# Reading a minibinder's side chains against a Miro domain

The target is the Miro domain of Mitochondrial Rho GTPase 3 from Arabidopsis thaliana.

Target sequence: PKPIRIVVVGEKGSGKSSLIMAAARNTFHPNIPSLLPYTNLPSEFFPDRIPATVIDTSSRPEDKGKVVKEVRQADAIVLTFAFDRPETLDRLSKYWLPLFRQLEVRVPIIVAGYEVDNKEAYNHFSIEQITSALMKQYREVETSIQWSAQRLDQAKDVLYYAQKAVID

Starting binder sequence: LEERYRAIARRAGELSAKEVEEAIEWLEEMAEEAKGDPELLLQYKGLRAFLSLIRTVDEQAERQGRPPRQ

In silico complex, binder last:
Amino acid sequence: PKPIRIVVVGEKGSGKSSLIMAAARNTFHPNIPSLLPYTNLPSEFFPDRIPATVIDTSSRPEDKGKVVKEVRQADAIVLTFAFDRPETLDRLSKYWLPLFRQLEVRVPIIVAGYEVDNKEAYNHFSIEQITSALMKQYREVETSIQWSAQRLDQAKDVLYYAQKAVID
Amino acid sequence: LEERYRAIARRAGELSAKEVEEAIEWLEEMAEEAKGDPELLLQYKGLRAFLSLIRTVDEQAERQGRPPRQ
Repeated sequence: PKPIRIVVVGEKGSGKSSLIMAAARNTFHPNIPSLLPYTNLPSEFFPDRIPATVIDTSSRPEDKGKVVKEVRQADAIVLTFAFDRPETLDRLSKYWLPLFRQLEVRVPIIVAGYEVDNKEAYNHFSIEQITSALMKQYREVETSIQWSAQRLDQAKDVLYYAQKAVID
Repeated sequence: LEERYRAIARRAGELSAKEVEEAIEWLEEMAEEAKGDPELLLQYKGLRAFLSLIRTVDEQAERQGRPPRQ
């Protein structure tokens, strides 16, 4: 079957490339380049055995045209933020979701929250609360997943739920 | 002080628009006072960002004729 196109977007420092690398290589690499090429995940990567192409995107303003092109061709979007960089959370509602609405994106969106050092004690509000708030206006947000570099299974889950949202 | 923070965080989705604005202002004051404690500063800025997200979503819903959240 044709690979599912999963486009990963988010602010600089929100963990985009780290997520892709962690999921694909089953390890976290602190020296990950700022923009990875397309990553093909074969059918064996997923329980449903449908392959995916995961597309990283640049956060630089001059690359917006390329991001728009990839988003328009996406079957699912992974939208990232980082708990230790509150500005990345703020940008979800102020920039990313409105942009997708302007582009008339109708594909499922998975919100991925990056937790550095897995220090959940910092946050007295949850990713579920964030998701509920977003869903009141943005029904295209399918679900959300918190992940950390110490929990590689969480990075894989983000991509799995994106693929599953396309199939279901 | 810390109890107010926890109450806001727990009930963020239930706050009125006025309560959200008051909480944002309070969190901005607390963040200014927390300079020098990076973990506390992050807590205040994090919750402020979440409330700012809520405010933005509510404003966007109003522009499309949807009622604001309770």

Every structure and binding effect described here is a computed prediction, and none has been measured in a laboratory.

## Round 1: Q60->Y

Binder Q60, on helix 3, hydrogen-bonds to target Y138 and the backbone of target S93. How would binding shift if the binder took on Q60->Y?

It is predicted to weaken sharply, so the starting design remains the incumbent. The variant cannot be placed reliably on the target. Tyrosine is probably too bulky and rigid to reproduce glutamine's hydrogen bonds.

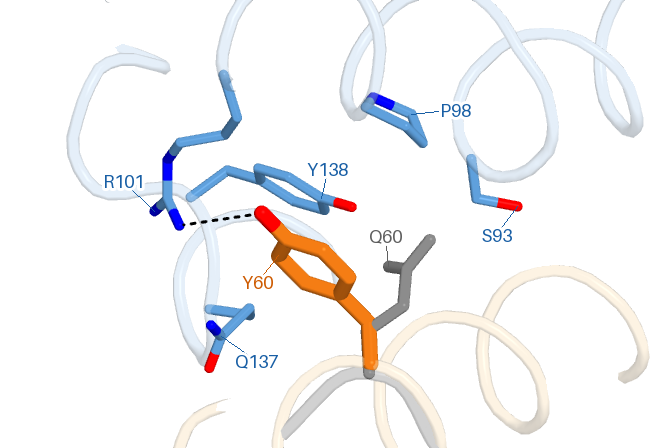
Q60->Y beside target S93, P98, R101, Q137 and Y138, with the old side chain gray, the new one orange and the target's residues blue. In every panel, a dashed line is a polar contact in that particular model; the text counts only contacts that most of the models share.

## Round 2: K18->R/L41->S/V57->L

Binder K18 on helix 2 and L41 on helix 3 make no lasting target contact, while V57 on helix 3 rests against target Q137. Is K18->R/L41->S/V57->L worth pursuing?

Yes, predicted binding improves slightly, and this becomes the incumbent. R18 and S41 stay off the interface, but L57 reaches target S93, A133, L134, Q137 and Y138. Leucine may fill this site better, though this round alone cannot apportion credit.

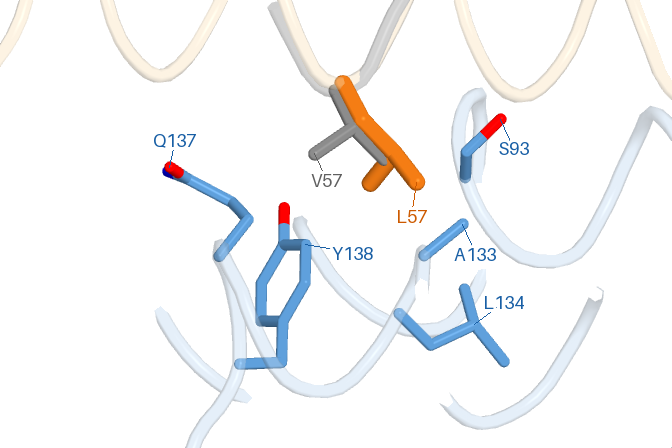
V57->L with target S93, A133, L134, Q137 and Y138.

## Round 3: Y5->L/R6->L/L42->Y

Binder Y5 and R6, on helix 1, lean on target H124, and L42 on helix 3 meets target D84 and P86. Suppose we could order Y5->L/R6->L/L42->Y. Would it bind better or worse than the incumbent?

Worse, by prediction. Both new leucines still meet H124, but Y42 only grazes target D84 and Y122. Lost packing against target P86 may be responsible, although the helix 1 mutations could contribute.

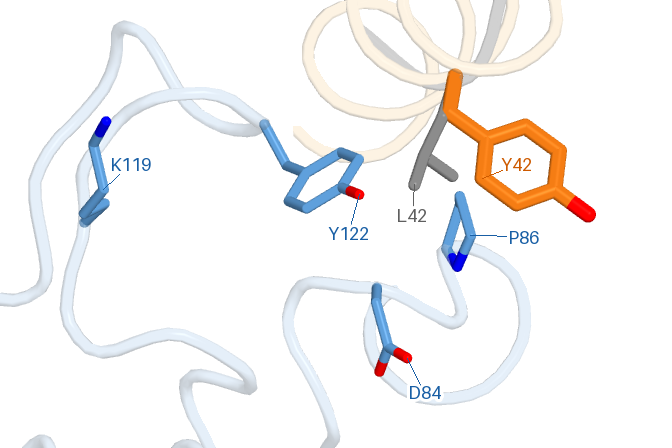
L42->Y with target D84, P86, K119 and Y122.

## Round 4: L57->V

Binder L57 nestles among target S93, A133, L134, Q137 and Y138. What happens to binding if L57->V alone restores the original residue?

It likely weakens, so leucine stays. Valine only skims the site, and binder L53 and Q64 lose their respective contacts with target S93 and Q137. Because R18 and S41 remain in the binder, this comparison isolates position 57 and suggests that leucine's extra reach helps in round 2.

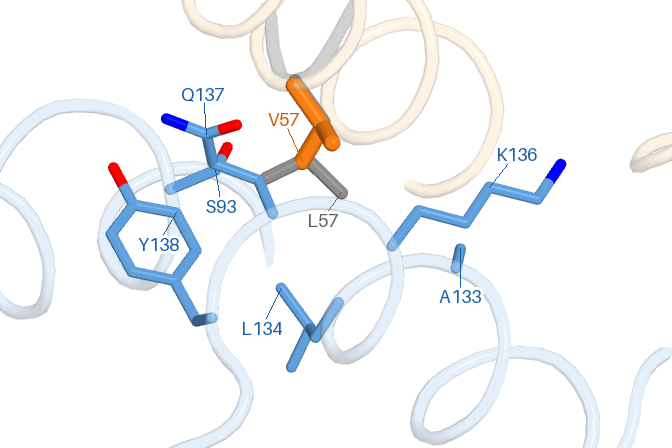
L57->V with target S93, A133, L134, K136, Q137 and Y138.

## Round 5: I54->M

Binder I54, on helix 3, just brushes target A133. Is the I54->M variant worth pursuing for binding?

No, it is predicted to bind worse. Methionine finds no stable target contact. Binder R48 gains a salt bridge to target D90, but contacts with target Y122, F125 and Q129 are lost elsewhere. Perhaps a branched side chain here supports the helix's position better than flexible methionine does.

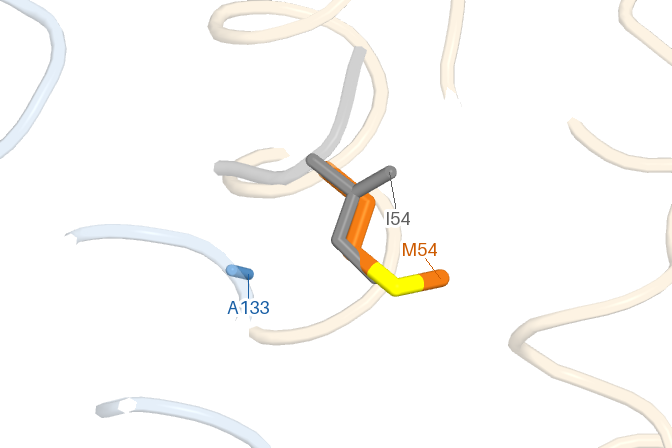
I54->M beside target A133.

## Round 6: A9->Y

Binder A9, on helix 1, sits against target H124 and makes a backbone hydrogen bond to target Q129. Before ordering A9->Y, should we expect better or worse binding than the incumbent's?

Worse, as computed binding drops. Y9 lies against target F125 in place of both earlier contacts, and binder Y5 also leaves H124. A small residue probably lets helix 1 approach this target loop closely.

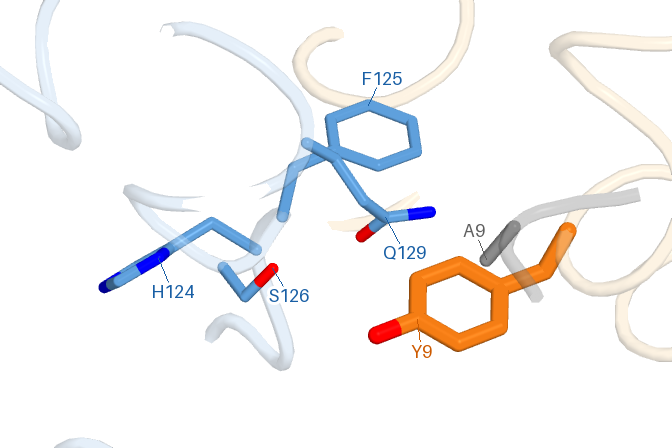
A9->Y with target H124, F125, S126 and Q129.

## Round 7: R10->N/Q43->K/F50->L

Binder R10 on helix 1 grazes target H124 and Q129. On helix 3, Q43 meets target Y122, and F50 lies against target F125, Q129 and I130. How would binding shift with R10->N/Q43->K/F50->L?

Predicted binding hardly shifts, and the incumbent stays. N10 has no lasting contact, K43 meets H124, and L50 retains F125 and I130. An aromatic ring may be dispensable at position 50, though opposing effects could be cancelling.

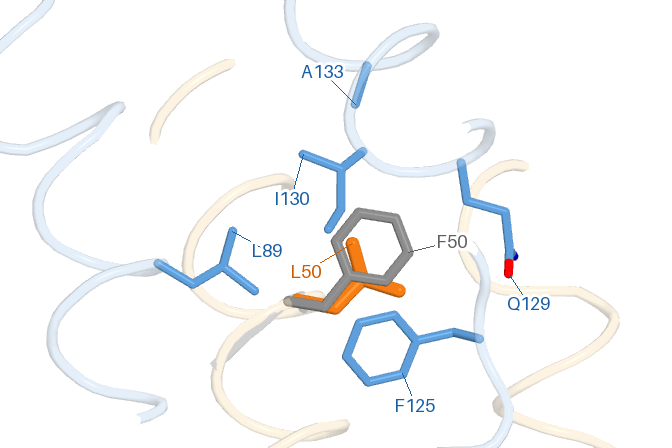
F50->L with target L89, F125, Q129, I130 and A133.

## Round 8: Q60->V

Recall that binder Q60 hydrogen-bonds to the target's Y138 and S93 backbone. Is Q60->V worth pursuing?

No, predicted binding is far worse. Valine only brushes target Q137 and Y138, and its side chain cannot form hydrogen bonds. With both a larger and a smaller replacement faring badly, the position seems to need glutamine's combination of reach and a polar amide tip.

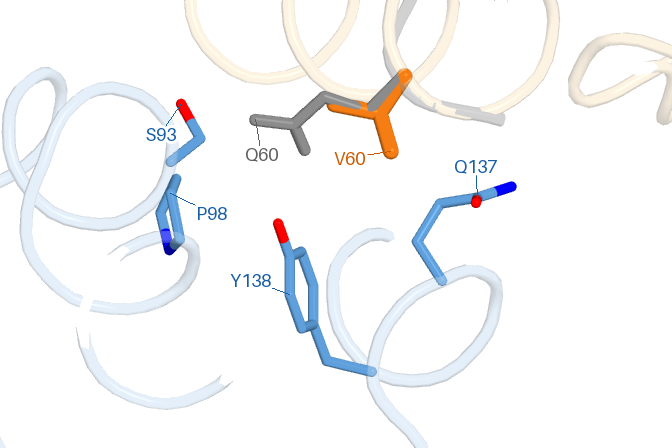
Q60->V with target S93, P98, Q137 and Y138.

## Round 9: R6->Y/A9->S/L53->Y

Binder R6 and A9 touch target H124, and A9 also has its backbone bond to target Q129. Binder L53, on helix 3, presses against target L89, S93 and L134. If we ordered R6->Y/A9->S/L53->Y, would it bind better or worse than the incumbent?

Far worse, according to the prediction, and no dependable bound arrangement emerges. Tyrosine might crowd the largely hydrophobic site around position 53, but its effect cannot be separated from those of the other mutations.

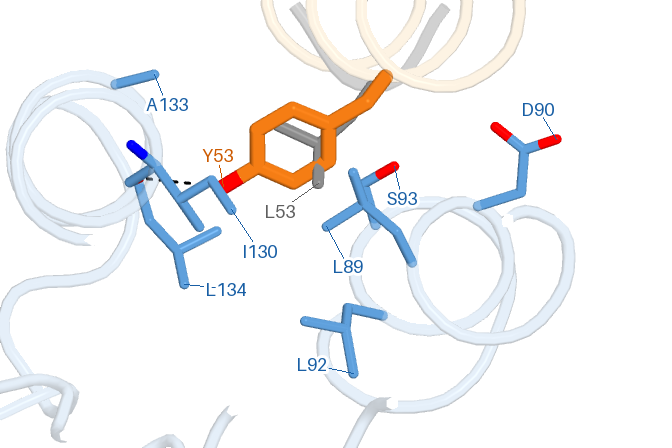
L53->Y with target L89, D90, L92, S93, I130, A133 and L134.

## Round 10: L57->Y

Binder L57 spans the space from target S93 to target A133, L134, Q137 and Y138. How would binding respond to L57->Y?

It is expected to weaken greatly, and the binder's placement becomes uncertain. Valine appears too short for this site, while tyrosine's ring probably exceeds the room available. Adding bulk helps packing only while there is space to fill.

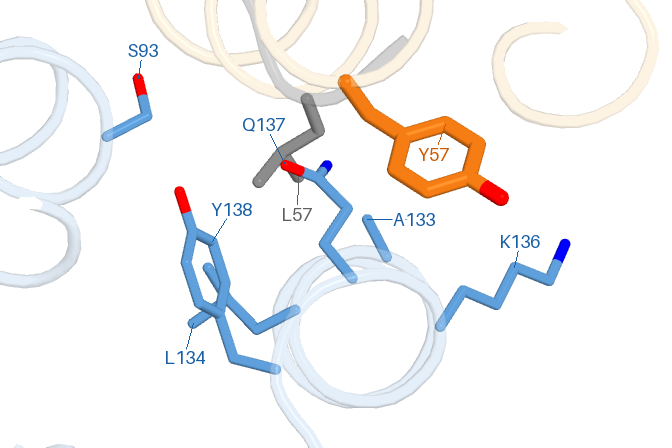
L57->Y with target S93, A133, L134, K136, Q137 and Y138.

## Round 11: L57->Q

The partners of binder L57 include the target's nonpolar A133 and L134 and its polar S93 and Q137. Does L57->Q deserve pursuing?

No, computed binding falls steeply, and the modelled complex is too uncertain to read contacts from. Glutamine is near leucine in size, so polarity is the likely problem: burying an amide is costly unless it finds hydrogen-bond partners.

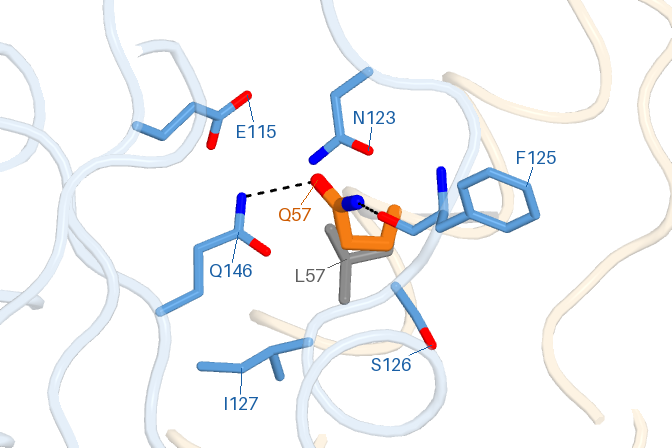
L57->Q, with the old binder laid onto the new pose, and target E115, N123, F125, S126, I127 and Q146.

## Round 12: I54->L

Binder I54 makes only glancing contact with target A133. Imagine deciding whether to order I54->L. Does it bind better or worse than the incumbent?

Neither, since predicted binding is about the same, and isoleucine stays. L54 brushes A133 just as lightly. Set beside methionine's result, this suggests that either of these branched hydrophobic residues can serve at the interface's edge.

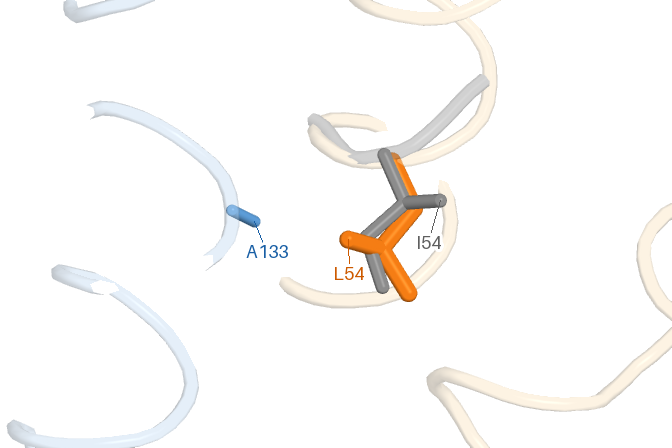
I54->L beside target A133.

## Round 13: L42->R/F50->L/L57->V

Along binder helix 3, L42 meets target D84 and P86, F50 meets target F125, Q129 and I130, and L57 fills the site around target L134. How would binding shift with L42->R/F50->L/L57->V?

It would probably stay about level, so the incumbent stands. R42 keeps the old contacts, adds packing against target Y122 and hydrogen-bonds to the target backbone at F83 and Y122. L50 keeps phenylalanine's partners, while V57 holds only target L134 and Q137. Since L57->V alone lowers predicted binding, arginine may be compensating, but no variant tests it separately.

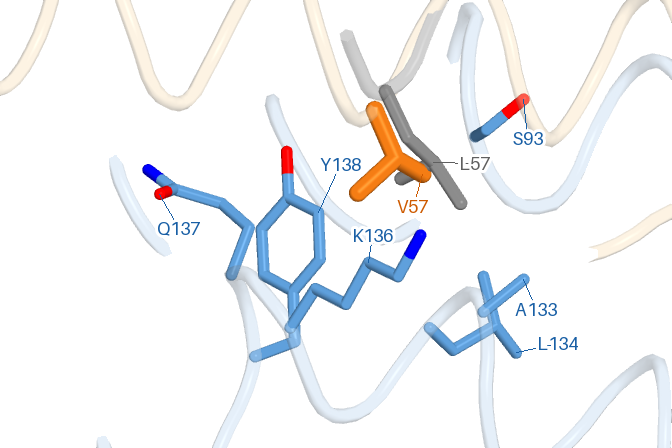
L57->V with target S93, A133, L134, K136, Q137 and Y138.

## Round 14: S52->Y

Binder S52, on helix 3, hydrogen-bonds to target D90 and K94. Is S52->Y worth pursuing for binding?

No, it is predicted to bind far worse, with no trustworthy placement on the target. Both residues carry a hydroxyl, but tyrosine holds it much farther from the backbone. That likely forfeits serine's hydrogen bonds and forces a ring into a narrow gap.

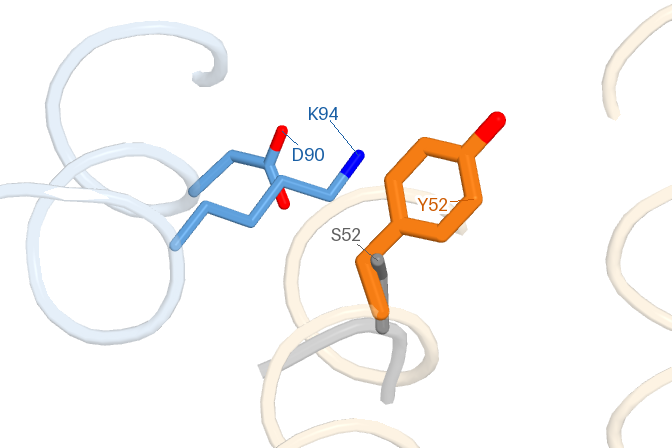
S52->Y with target D90 and K94.

## Round 15: A31->I

Binder A31 sits on helix 2, without any lasting target contact. If we ordered A31->I, would it bind better or worse than the incumbent?

Better, as predicted binding improves, making this the new incumbent. I31 does not engage the target either, so the contacts do not explain the gain. A larger hydrophobic residue might steady the binder's own fold, but that is conjecture.

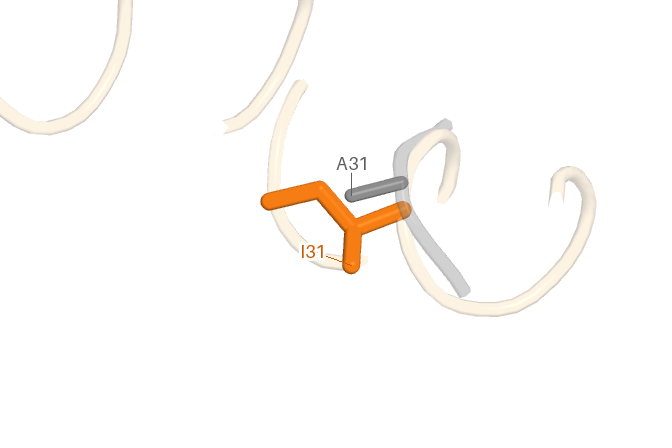
A31->I, with no target residue close enough to draw.

## Round 16: L1->S

Binder L1 lies in the loop at the start of the chain and has no regular partner on the target. How would binding shift with L1->S?

It is predicted to strengthen slightly, and the mutation is kept. S1 also stays clear of the target, while binder Q60 gains packing against target Y138. Serine may suit an exposed chain end, though the contacts offer no direct explanation.

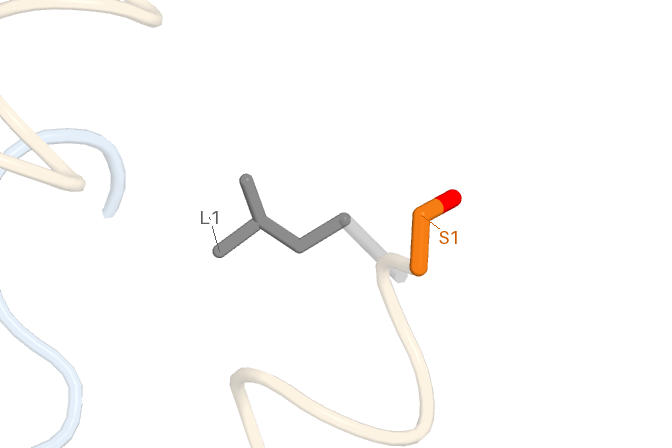
L1->S, with the old binder laid onto the new pose and no target residue near enough to draw.

## What this target wants from a binder

The best design carries L1->S/K18->R/A31->I/L41->S/V57->L. It is predicted to bind far better than the starting design, with a confidently modelled interface.

Final binder sequence: SEERYRAIARRAGELSAREVEEAIEWLEEMIEEAKGDPELSLQYKGLRAFLSLIRTLDEQAERQGRPPRQ

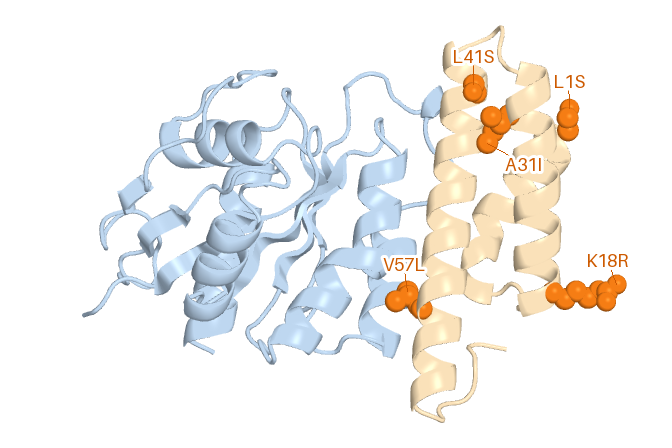
The whole final complex, with the target pale blue, the binder pale orange and the side chains that differ from the start as orange spheres.

The predictions favor an interface carried by binder helix 3, with a hydrophobic center. Binder F50 covers target F125 and I130, L53 meets target L89 and L134, and L57 fills the site between target S93 and Y138. Position 57 gives the clearest lesson, preferring leucine to shorter valine, bulkier tyrosine and polar glutamine. Leucine appears acceptable at binder position 54 and, in combination with other mutations, at 50.

Around that center, the predictions favor precisely sized polar residues: serine at binder position 52 for target D90 and K94, and glutamine at 60 for target Y138 and the S93 backbone. They also favor a small alanine at binder position 9, beside target H124, and leucine or possibly arginine at 42, against target D84 and P86. Away from the interface, binder I31 and S1 improve predicted binding for reasons that remain unclear.

The predictions argue against tyrosine at binder positions 9, 52, 57 and 60, and cast doubt on it at 42 and 53, where it appears only alongside other mutations. They also discourage methionine at 54 and, strongly, valine at 60.